The starting design was an 81-residue minibinder modelled against the hydrogenase maturation factor HypA from Candidatus Altiarchaeales archaeon HGW-Altiarchaeales-1. Nothing here was made or assayed; all structures and binding effects are predictions.

Target sequence: MHEISIATSIIDTVIELAAQNNAKKVKKISIEIGKLAMIDKEQLKFGVEILANDTLCKGMDVEIKFLPVKIKCKNEHITTIDEDVEFLDIPKYLKCSKCRDNDGIEILQGKEILIRRVVFG

Starting binder: QDFEVYLNYRIDVEYDKDMPEKAFKILFKLAVKRLKKKGKKNKKAKLKKIWKKIKKLLKELAKEQEKDPEKFFIKILLFFQ

The two are predicted to dock like this:
Amino acid sequence: MHEISIATSIIDTVIELAAQNNAKKVKKISIEIGKLAMIDKEQLKFGVEILANDTLCKGMDVEIKFLPVKIKCKNEHITTIDEDVEFLDIPKYLKCSKCRDNDGIEILQGKEILIRRVVFG
Amino acid sequence: QDFEVYLNYRIDVEYDKDMPEKAFKILFKLAVKRLKKKGKKNKKAKLKKIWKKIKKLLKELAKEQEKDPEKFFIKILLFFQ
């Protein structure tokens, strides 16, 4: 299960971070997921909440937001695709806003799963 | 005392070698669904055009499959633009 594997990695990382900061409890984590990561937000949240039990993360608030997609064209222009654009609609926006073409497009951002903030108590 | 740590910790997702194929399947299903709404005769002609584009894409994929999975993923996305 892809979401379960990712949730495990998140919990392991947060526990290690807690140890590094001499924290006794994790109260909240903030996660960003890219639309191009193709992760079900609710399944990930559920997996993280389940795996948090029996750890210092028990009962923590889990906040998950989408990360905007960013592309770069061959002329080095950066175009941001709004984070509320659904995955199925992203192909419509894969072109440089300045060059108005899709030549040499690279994905700079939008495939990541990121831990952004952790609140310890 | 509560305290916050801000970070930019990336969880590794590059190991999902199946992501481009999953994206293709989803986008292809959507394209077929949109064509079915337009009627039978128009649908048949447009499916032939989509198949031609898929054949062209598959030739490009044969060149890309060993080199760069990310470029392959981008080509799939652009195919459905």
């Amino acid at each position: 299960m892809h979401e379960i594997s990712i949730a495990t990695s998140i919990i392991d990382t947060v526990i290690e971070l807690a140890a590094q900061n001499n924290a006794k409890k994790v109260k909240k984590i903030s996660i960003e997921i890219g639309k191009l990561a193709m992760i079900d937000k609710e399944q990930l949240k559920f997996g993280v909440e389940i795996l948090a039990n029996d750890t210092l993360c028990k009962g923590m608030d889990v906040e998950i937001k989408f990360l905007p997609v960013k592309i770069k064209c061959k002329n080095e222009h950066i175009t941001t695709i709004d984070e509320d654009v659904e995955f199925l609609d992203i192909p419509k926006y894969l072109k440089c806003s300045k060059c108005r073409d899709n030549d040499g497009i690279e994905i700079l951002q939008g495939k990541e799963i990121l831990i952004r903030r952790v609140v310890f108590g | 005392q509560d305290f916050e740590v801000y970070l930019n910790y990336r969880i590794d997702v590059e190991y999902d070698k199946d992501m481009p194929e999953k994206a293709f399947k989803i986008l292809f299903k959507l394209a077929v669904k949109r064509l079915k709404k337009k009627g039978k005769k128009n649908k048949k002609a447009k499916l032939k055009k989509i198949w031609k584009k898929i054949k062209k894409l598959l030739k490009e994929l044969a060149k890309e499959q060993e080199k760069d999975p990310e470029k392959f993923f981008i080509k799939i996305l652009l195919f459905f633009q």

The binder's N-terminal segment ran along a target strand, with F3, V5, L7, Y9 and I11 making backbone hydrogen bonds between target F120 and I113. Binder helices 1 and 3 covered a largely hydrophobic surface that included target M38, F87, L88, P91, L94 and I107. Substitutions below always refer to the binder.

The first mutant, D2S/F3E/E70Q/L78P, came out behind the starting design in the prediction. It had no reliable pose, so only the former contacts could be read. D2 and E70 had formed salt bridges with target K27 and K111, F3 had lain against target N21 and F120, and L78 against target L94 and N102. Lost charge pairs, a lost ring and a proline within helix 3 could each have contributed.

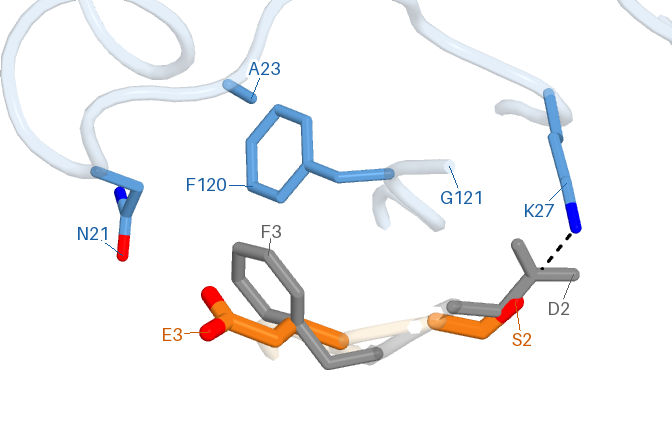
F3E and D2S near target N21, K27 and F120, with old side chains gray, new ones orange and target residues blue. Here and below, any dashes link polar atoms that lie close in one sampled model; the discussion ignores those that don't recur across predictions.

Y9D/Y15L/I74A/L77M was predicted to bind worse and could not be placed with confidence. Y9 had covered target T13 and I115, a poor setting for a short carboxylate. I74 had met target I105 and I107, which alanine would struggle to reach, and L77 had met target L36 and L94. Y15 had no consistent contact.

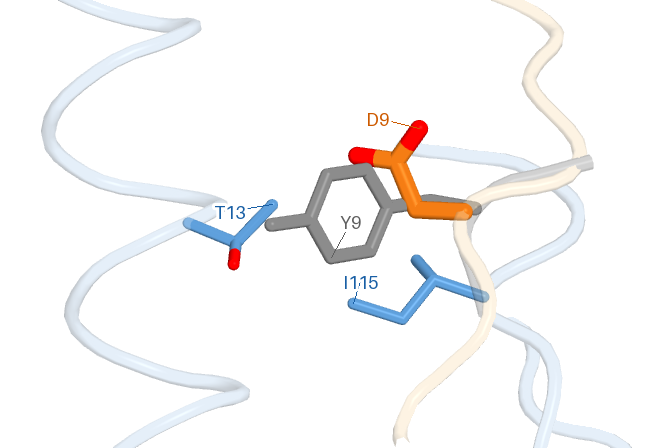
Y9D beside target T13 and I115.

With L7V/R34K/Q81G, predicted binding was essentially unchanged. V7 kept the backbone hydrogen bond to target R116 and packed against target L17 and I115. K34 lacked the arginine's salt bridge to target D89, and G81 gave up hydrogen bonds to target P91, L94 and N102. These polar contacts were either dispensable or offset by gains, such as a backbone bond from V13 to target K111. The starting design remained the working design.

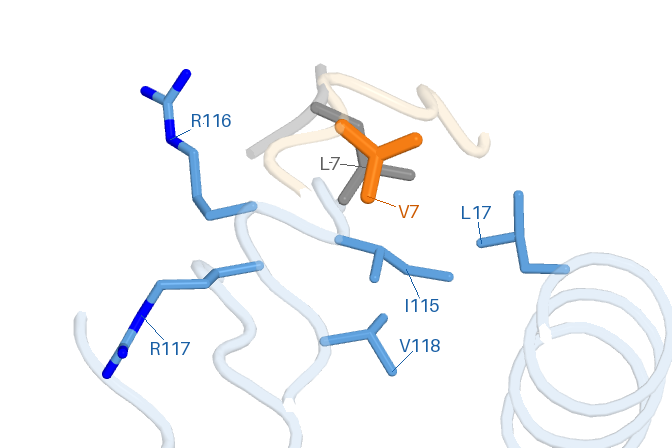
L7V among target L17, I115 and R116.

L30Y outperformed the working design in silico and replaced it. Like leucine, the tyrosine rested on target L88. Elsewhere, K22 gained packing and a hydrogen bond at target M38, L77 reached target F87, and R34 lost its salt bridge to target D89. This lone substitution earned the credit, perhaps because the ring settled the helices differently, though its own contacts did not explain the gain.

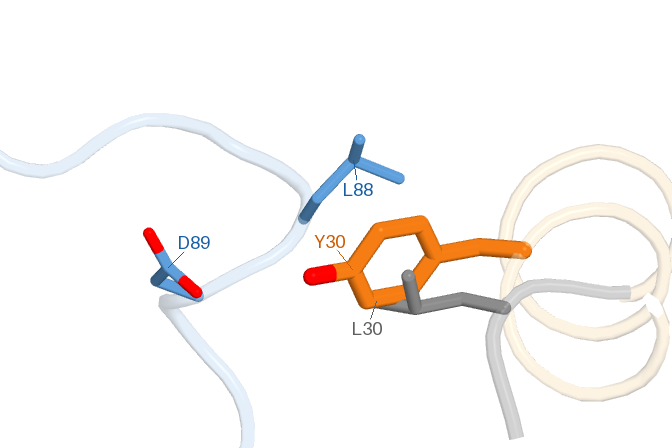
L30Y next to target L88 and D89.

L7I/Y9F/R10E/V13T left predicted binding about level and was not kept. I7 and F9 preserved the strand pairing, and F9 still covered target T13 and I115, suggesting that the ring mattered more than the hydroxyl. E10 lay against target E112 and L114 as arginine had, despite the reversed charge. T13 of the binder made firmer contact with target I6.

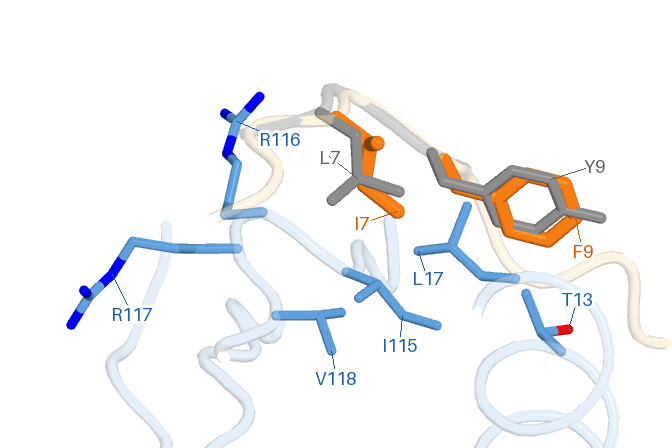
L7I and Y9F near target T13, L17, I115 and R116.

Predicted binding was sharply reduced by V13L/L77V, which yielded no dependable pose. V13 had only grazed target I6, whereas L77 had lain against target F87 and L94. Valine is shorter and less suited to a helix, so it may have left a gap there. Leucine at 13, lacking valine's β-branch, could also have disturbed the extended chain.

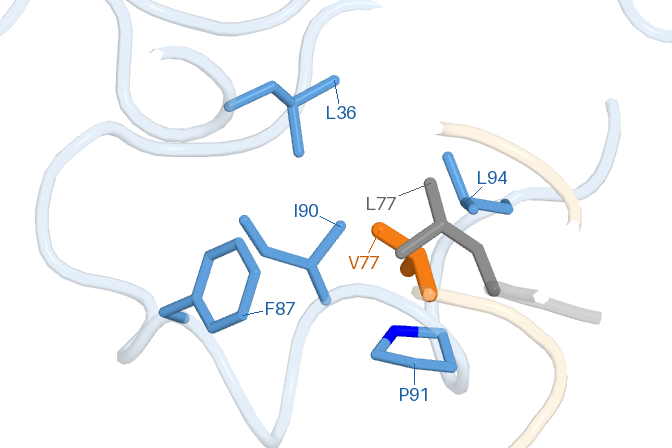
L77V facing target F87, P91 and L94.

Y9W/K22R came out ahead in the prediction and became the working design. W9 retained the contacts with target T13 and I115, spread onto target S9 and I10, and added a hydrogen bond to target T13, although I11 lost packing nearby. R22 kept contact with target H2 but let go of target M38. The broad indole, bridging the target's helix and strand, was the likelier source of the gain, but it was not tried alone.

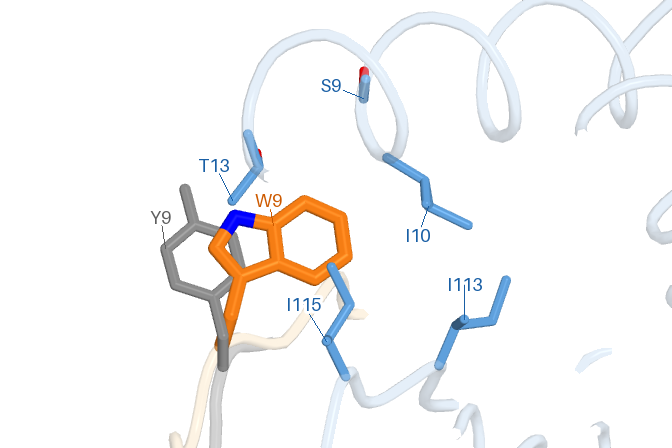
Y9W against target S9, I10, T13 and I115.

E4Y/V5I/Y30H/F73Y underperformed in silico. Y4 still lay on target R117 and V119 but could not form glutamate's salt bridge to the arginine. I5 added target N21, H30 kept target F87 and L88, and Y73 gained a hydrogen bond to the backbone of target L36, while I74 and L78 lost some packing. The missing charge pair or the smaller, more polar ring at 30 may have outweighed the additions.

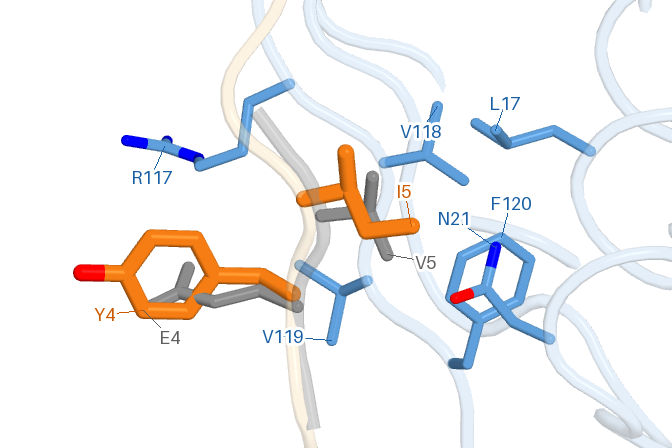
V5I and E4Y near target L17, N21, R117 and V119.

I11R/V13I/K40G made little difference to predicted binding and was set aside. R11 kept the backbone bond to target I113 and added a hydrogen bond to target S9. I13 reached target I39 and K111 while leaving target H2. Position 40 had no lasting contact either way. The new interactions brought no evident net benefit.

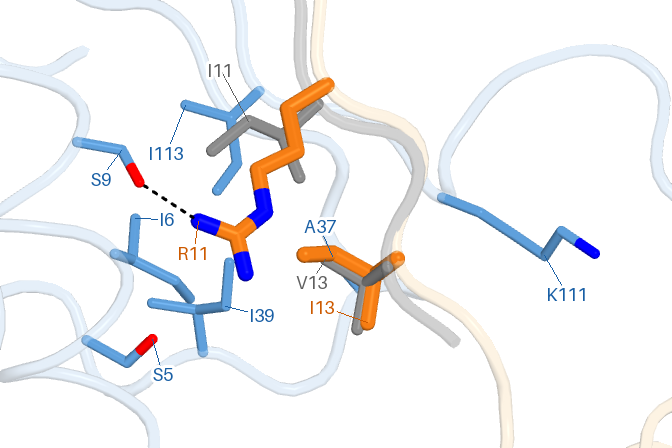
V13I and I11R near target S9, A37, I39 and I113.

R22E/Y30R/I74L was predicted to weaken binding. E22 left target H2 and only brushed target M38. R30 gained a salt bridge to target D89 but lost target F87, as did I26, while L74 kept target I105 and I107. A charge pair may have been a poor trade for aromatic cover of the hydrophobic patch, though the reversed charge at 22 was also a candidate.

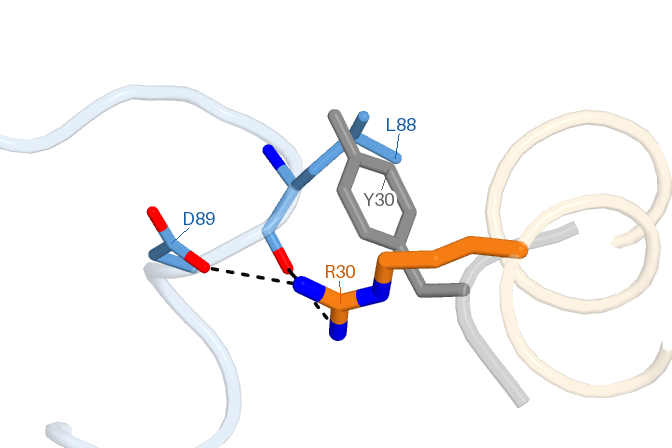
Y30R near target L88 and D89, with the old binder laid onto the new pose.

E4V/R22E/R34S/Q81N also came out behind in the prediction. V4 lost the salt bridge to target R117, S34 lost those to target E86 and D89, and E22 again left target H2. K29 lost its pairing with target D40 and E42, while N81 preserved the contacts with target P91. Helix 1 had become less positive opposite acidic target residues, a plausible cost.

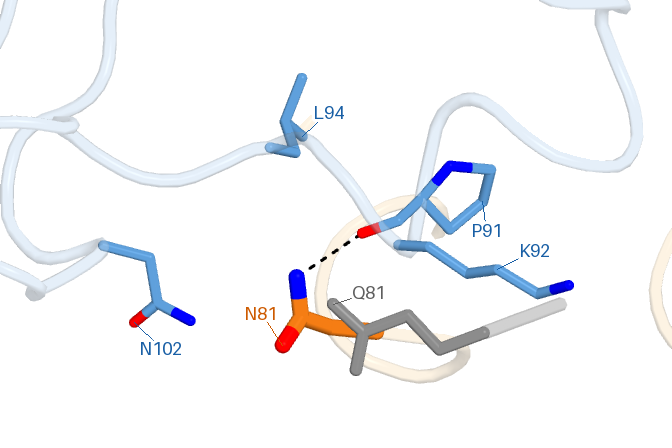
Q81N near target P91, K92 and L94.

A23Q/I26V/K29F/F80Y was predicted to bind much worse, and its placement was uncertain. A23 had sat against target M38, where glutamine might not fit. Valine shortened a side chain that had spanned target M38, I39 and F87, and F29 could not replace lysine's salt bridges to target D40 and E42. F80 had scarcely met target P91.

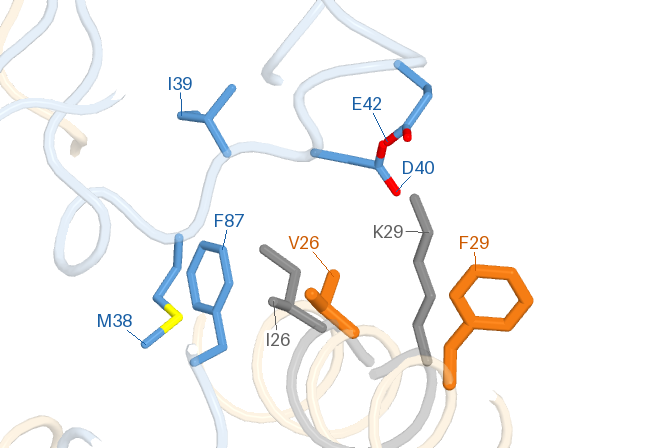
I26V and K29F near target M38, D40, E42 and F87, with the mutant laid onto the earlier design's pose.

Predicted binding improved with V13I/K17A/I26M, which became the working design. I13 packed against target A37, K111 and I113, and position 17 stayed off the interface. M26 held target M38 and F87 but not I39, and Y15 and R22 gained contact with target M38 as A23 lost it. Since V13I had appeared in a neutral mutant, flexible methionine may have helped its neighbours settle, but no substitution was isolated.

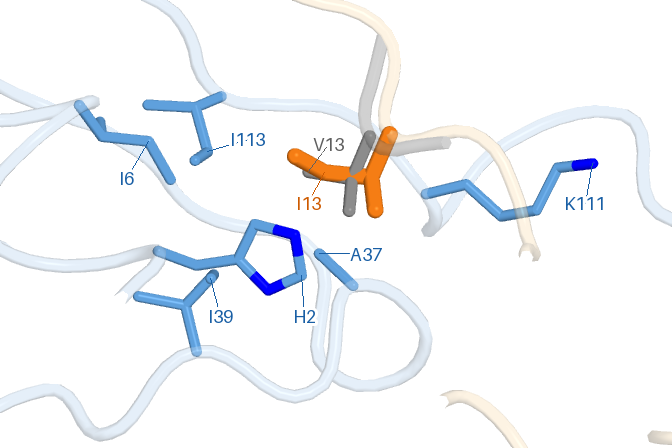
V13I among target A37, K111 and I113.

F3H/D18K/M26N/E70D fell far behind in the prediction, with no trustworthy pose. H3 put a more polar ring where phenylalanine had met target N21 and F120, and N26 put an amide at hydrophobic target M38 and F87. D70 may have been too short to reach target I107 and K111 as glutamate had. D18 had been marginal, near target H2.

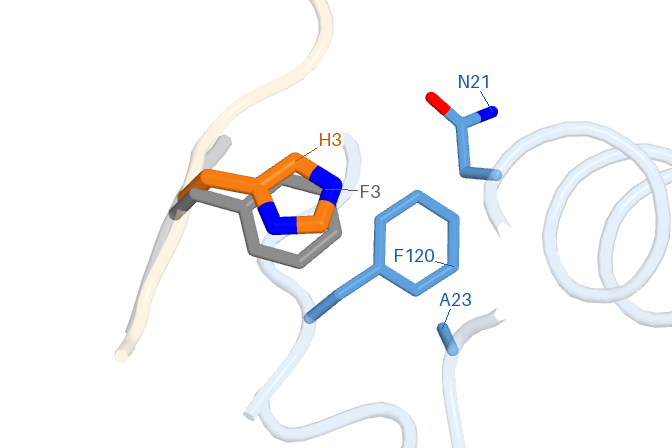
F3H beside target N21, A23 and F120.

L7V/I11R/F24I/F73M was predicted to strengthen binding and was carried forward. V7 added packing on target R116 and R117, R11 hydrogen-bonded to target S9, and W9 extended onto target I113 and L114. M73 kept target M38 but released target L36 and I107, and position 24 made no steady contact. L7V and I11R had each appeared in neutral mutants, so the gain may have come from their combination or from replacing the phenylalanines; the contacts did not decide this.

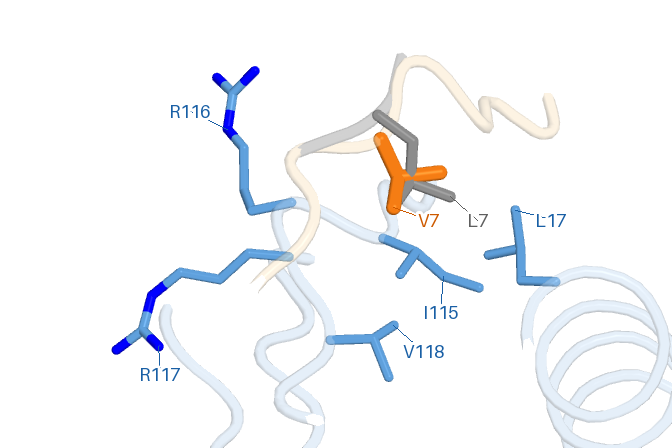
L7V among target I115, R116 and R117.

W9M/R11L/A23W/R34N underperformed badly in silico and gave no credible pose. M9 removed the indole that had spanned target I10, T13 and I113 to I115. L11 could not hydrogen-bond to target S9 through its side chain, nor could N34 form salt bridges with target E86 and D89. W23 probably crowded target M38.

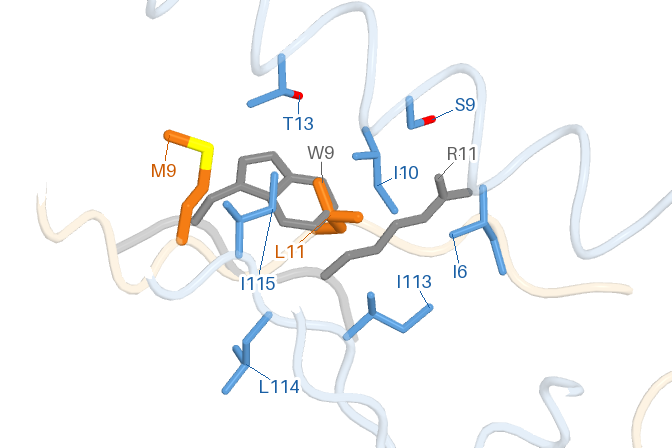
W9M and R11L near target S9, I10, T13 and I115.

Q1N left predicted binding effectively unchanged and was not adopted. Both amides only skimmed target F120 and G121, as expected at a loose chain end.

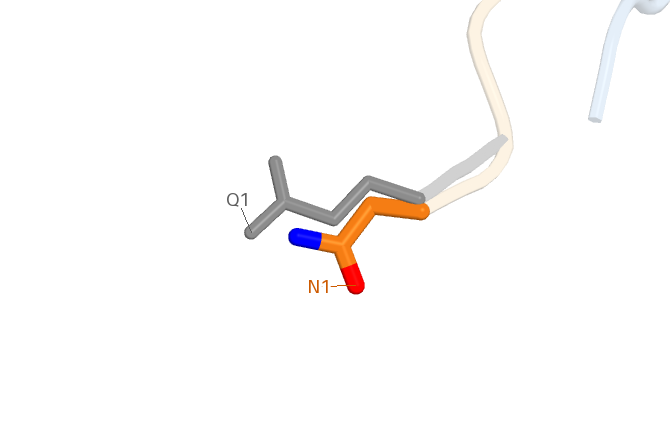
Q1N, with no target residue close enough to be drawn.

Y6P/P20L/I74V was roughly neutral in the prediction and was not retained. P6 gave up tyrosine's packing on target R117, L20 stayed clear of the target, and V74 still reached target I105 and I107. M26 and L27 gained target L88, perhaps offsetting the lost salt bridges from R22 and K29 to target E3 and D40.

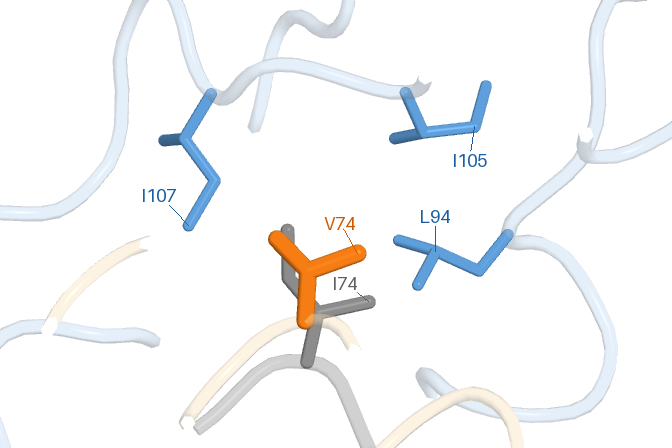
I74V near target L94, I105 and I107.

The best design overall carried L7V, Y9W, I11R, V13I, K17A, K22R, F24I, I26M, L30Y and F73M. It was predicted to bind far better than the start, with a confidently modelled interface.

Final binder: QDFEVYVNWRRDIEYDADMPERAIKMLFKYAVKRLKKKGKKNKKAKLKKIWKKIKKLLKELAKEQEKDPEKFMIKILLFFQ

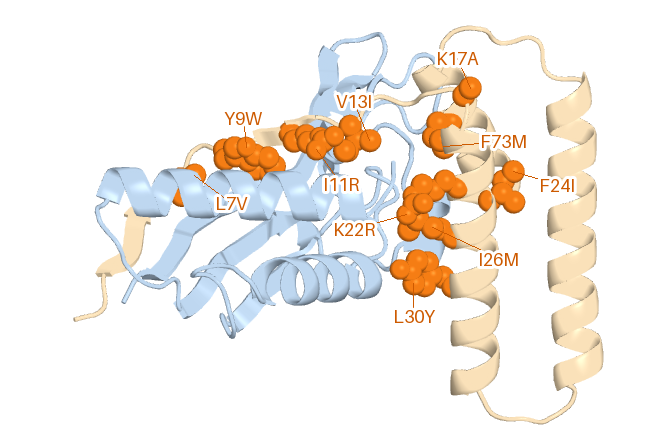
The final complex, with the target pale blue, the binder pale orange and side chains that differ from the start as orange spheres.

The predictions favored a binder that paired its backbone with target K111 to F120 through positions 3, 5, 7, 9, 11 and 13. Along that stretch they favored phenylalanine at 3, aliphatic residues at 5 and 7, an aromatic at 9 (tryptophan in the best designs), and valine or isoleucine at 13, with arginine at 11 able to reach target S9. On the helices they favored a small residue at 23 and methionine at 26 against target M38, tyrosine at 30 over target F87 and L88, methionine at 73, a branched aliphatic at 74 and leucine at 77 and 78.

At the rim, the better designs kept acidic residues at 2, 4 and 70 opposite target K27, R117 and K111, and basic ones at 22, 29 and 34 opposite target E3, D40, E86 and D89. Positions 1, 6, 10 and 81 appeared tolerant. Mutants fared worse when they put polar residues on hydrophobic patches, enlarged position 23, shortened 26 or 77, or removed several salt bridges at once, although each of these warnings came from combined substitutions.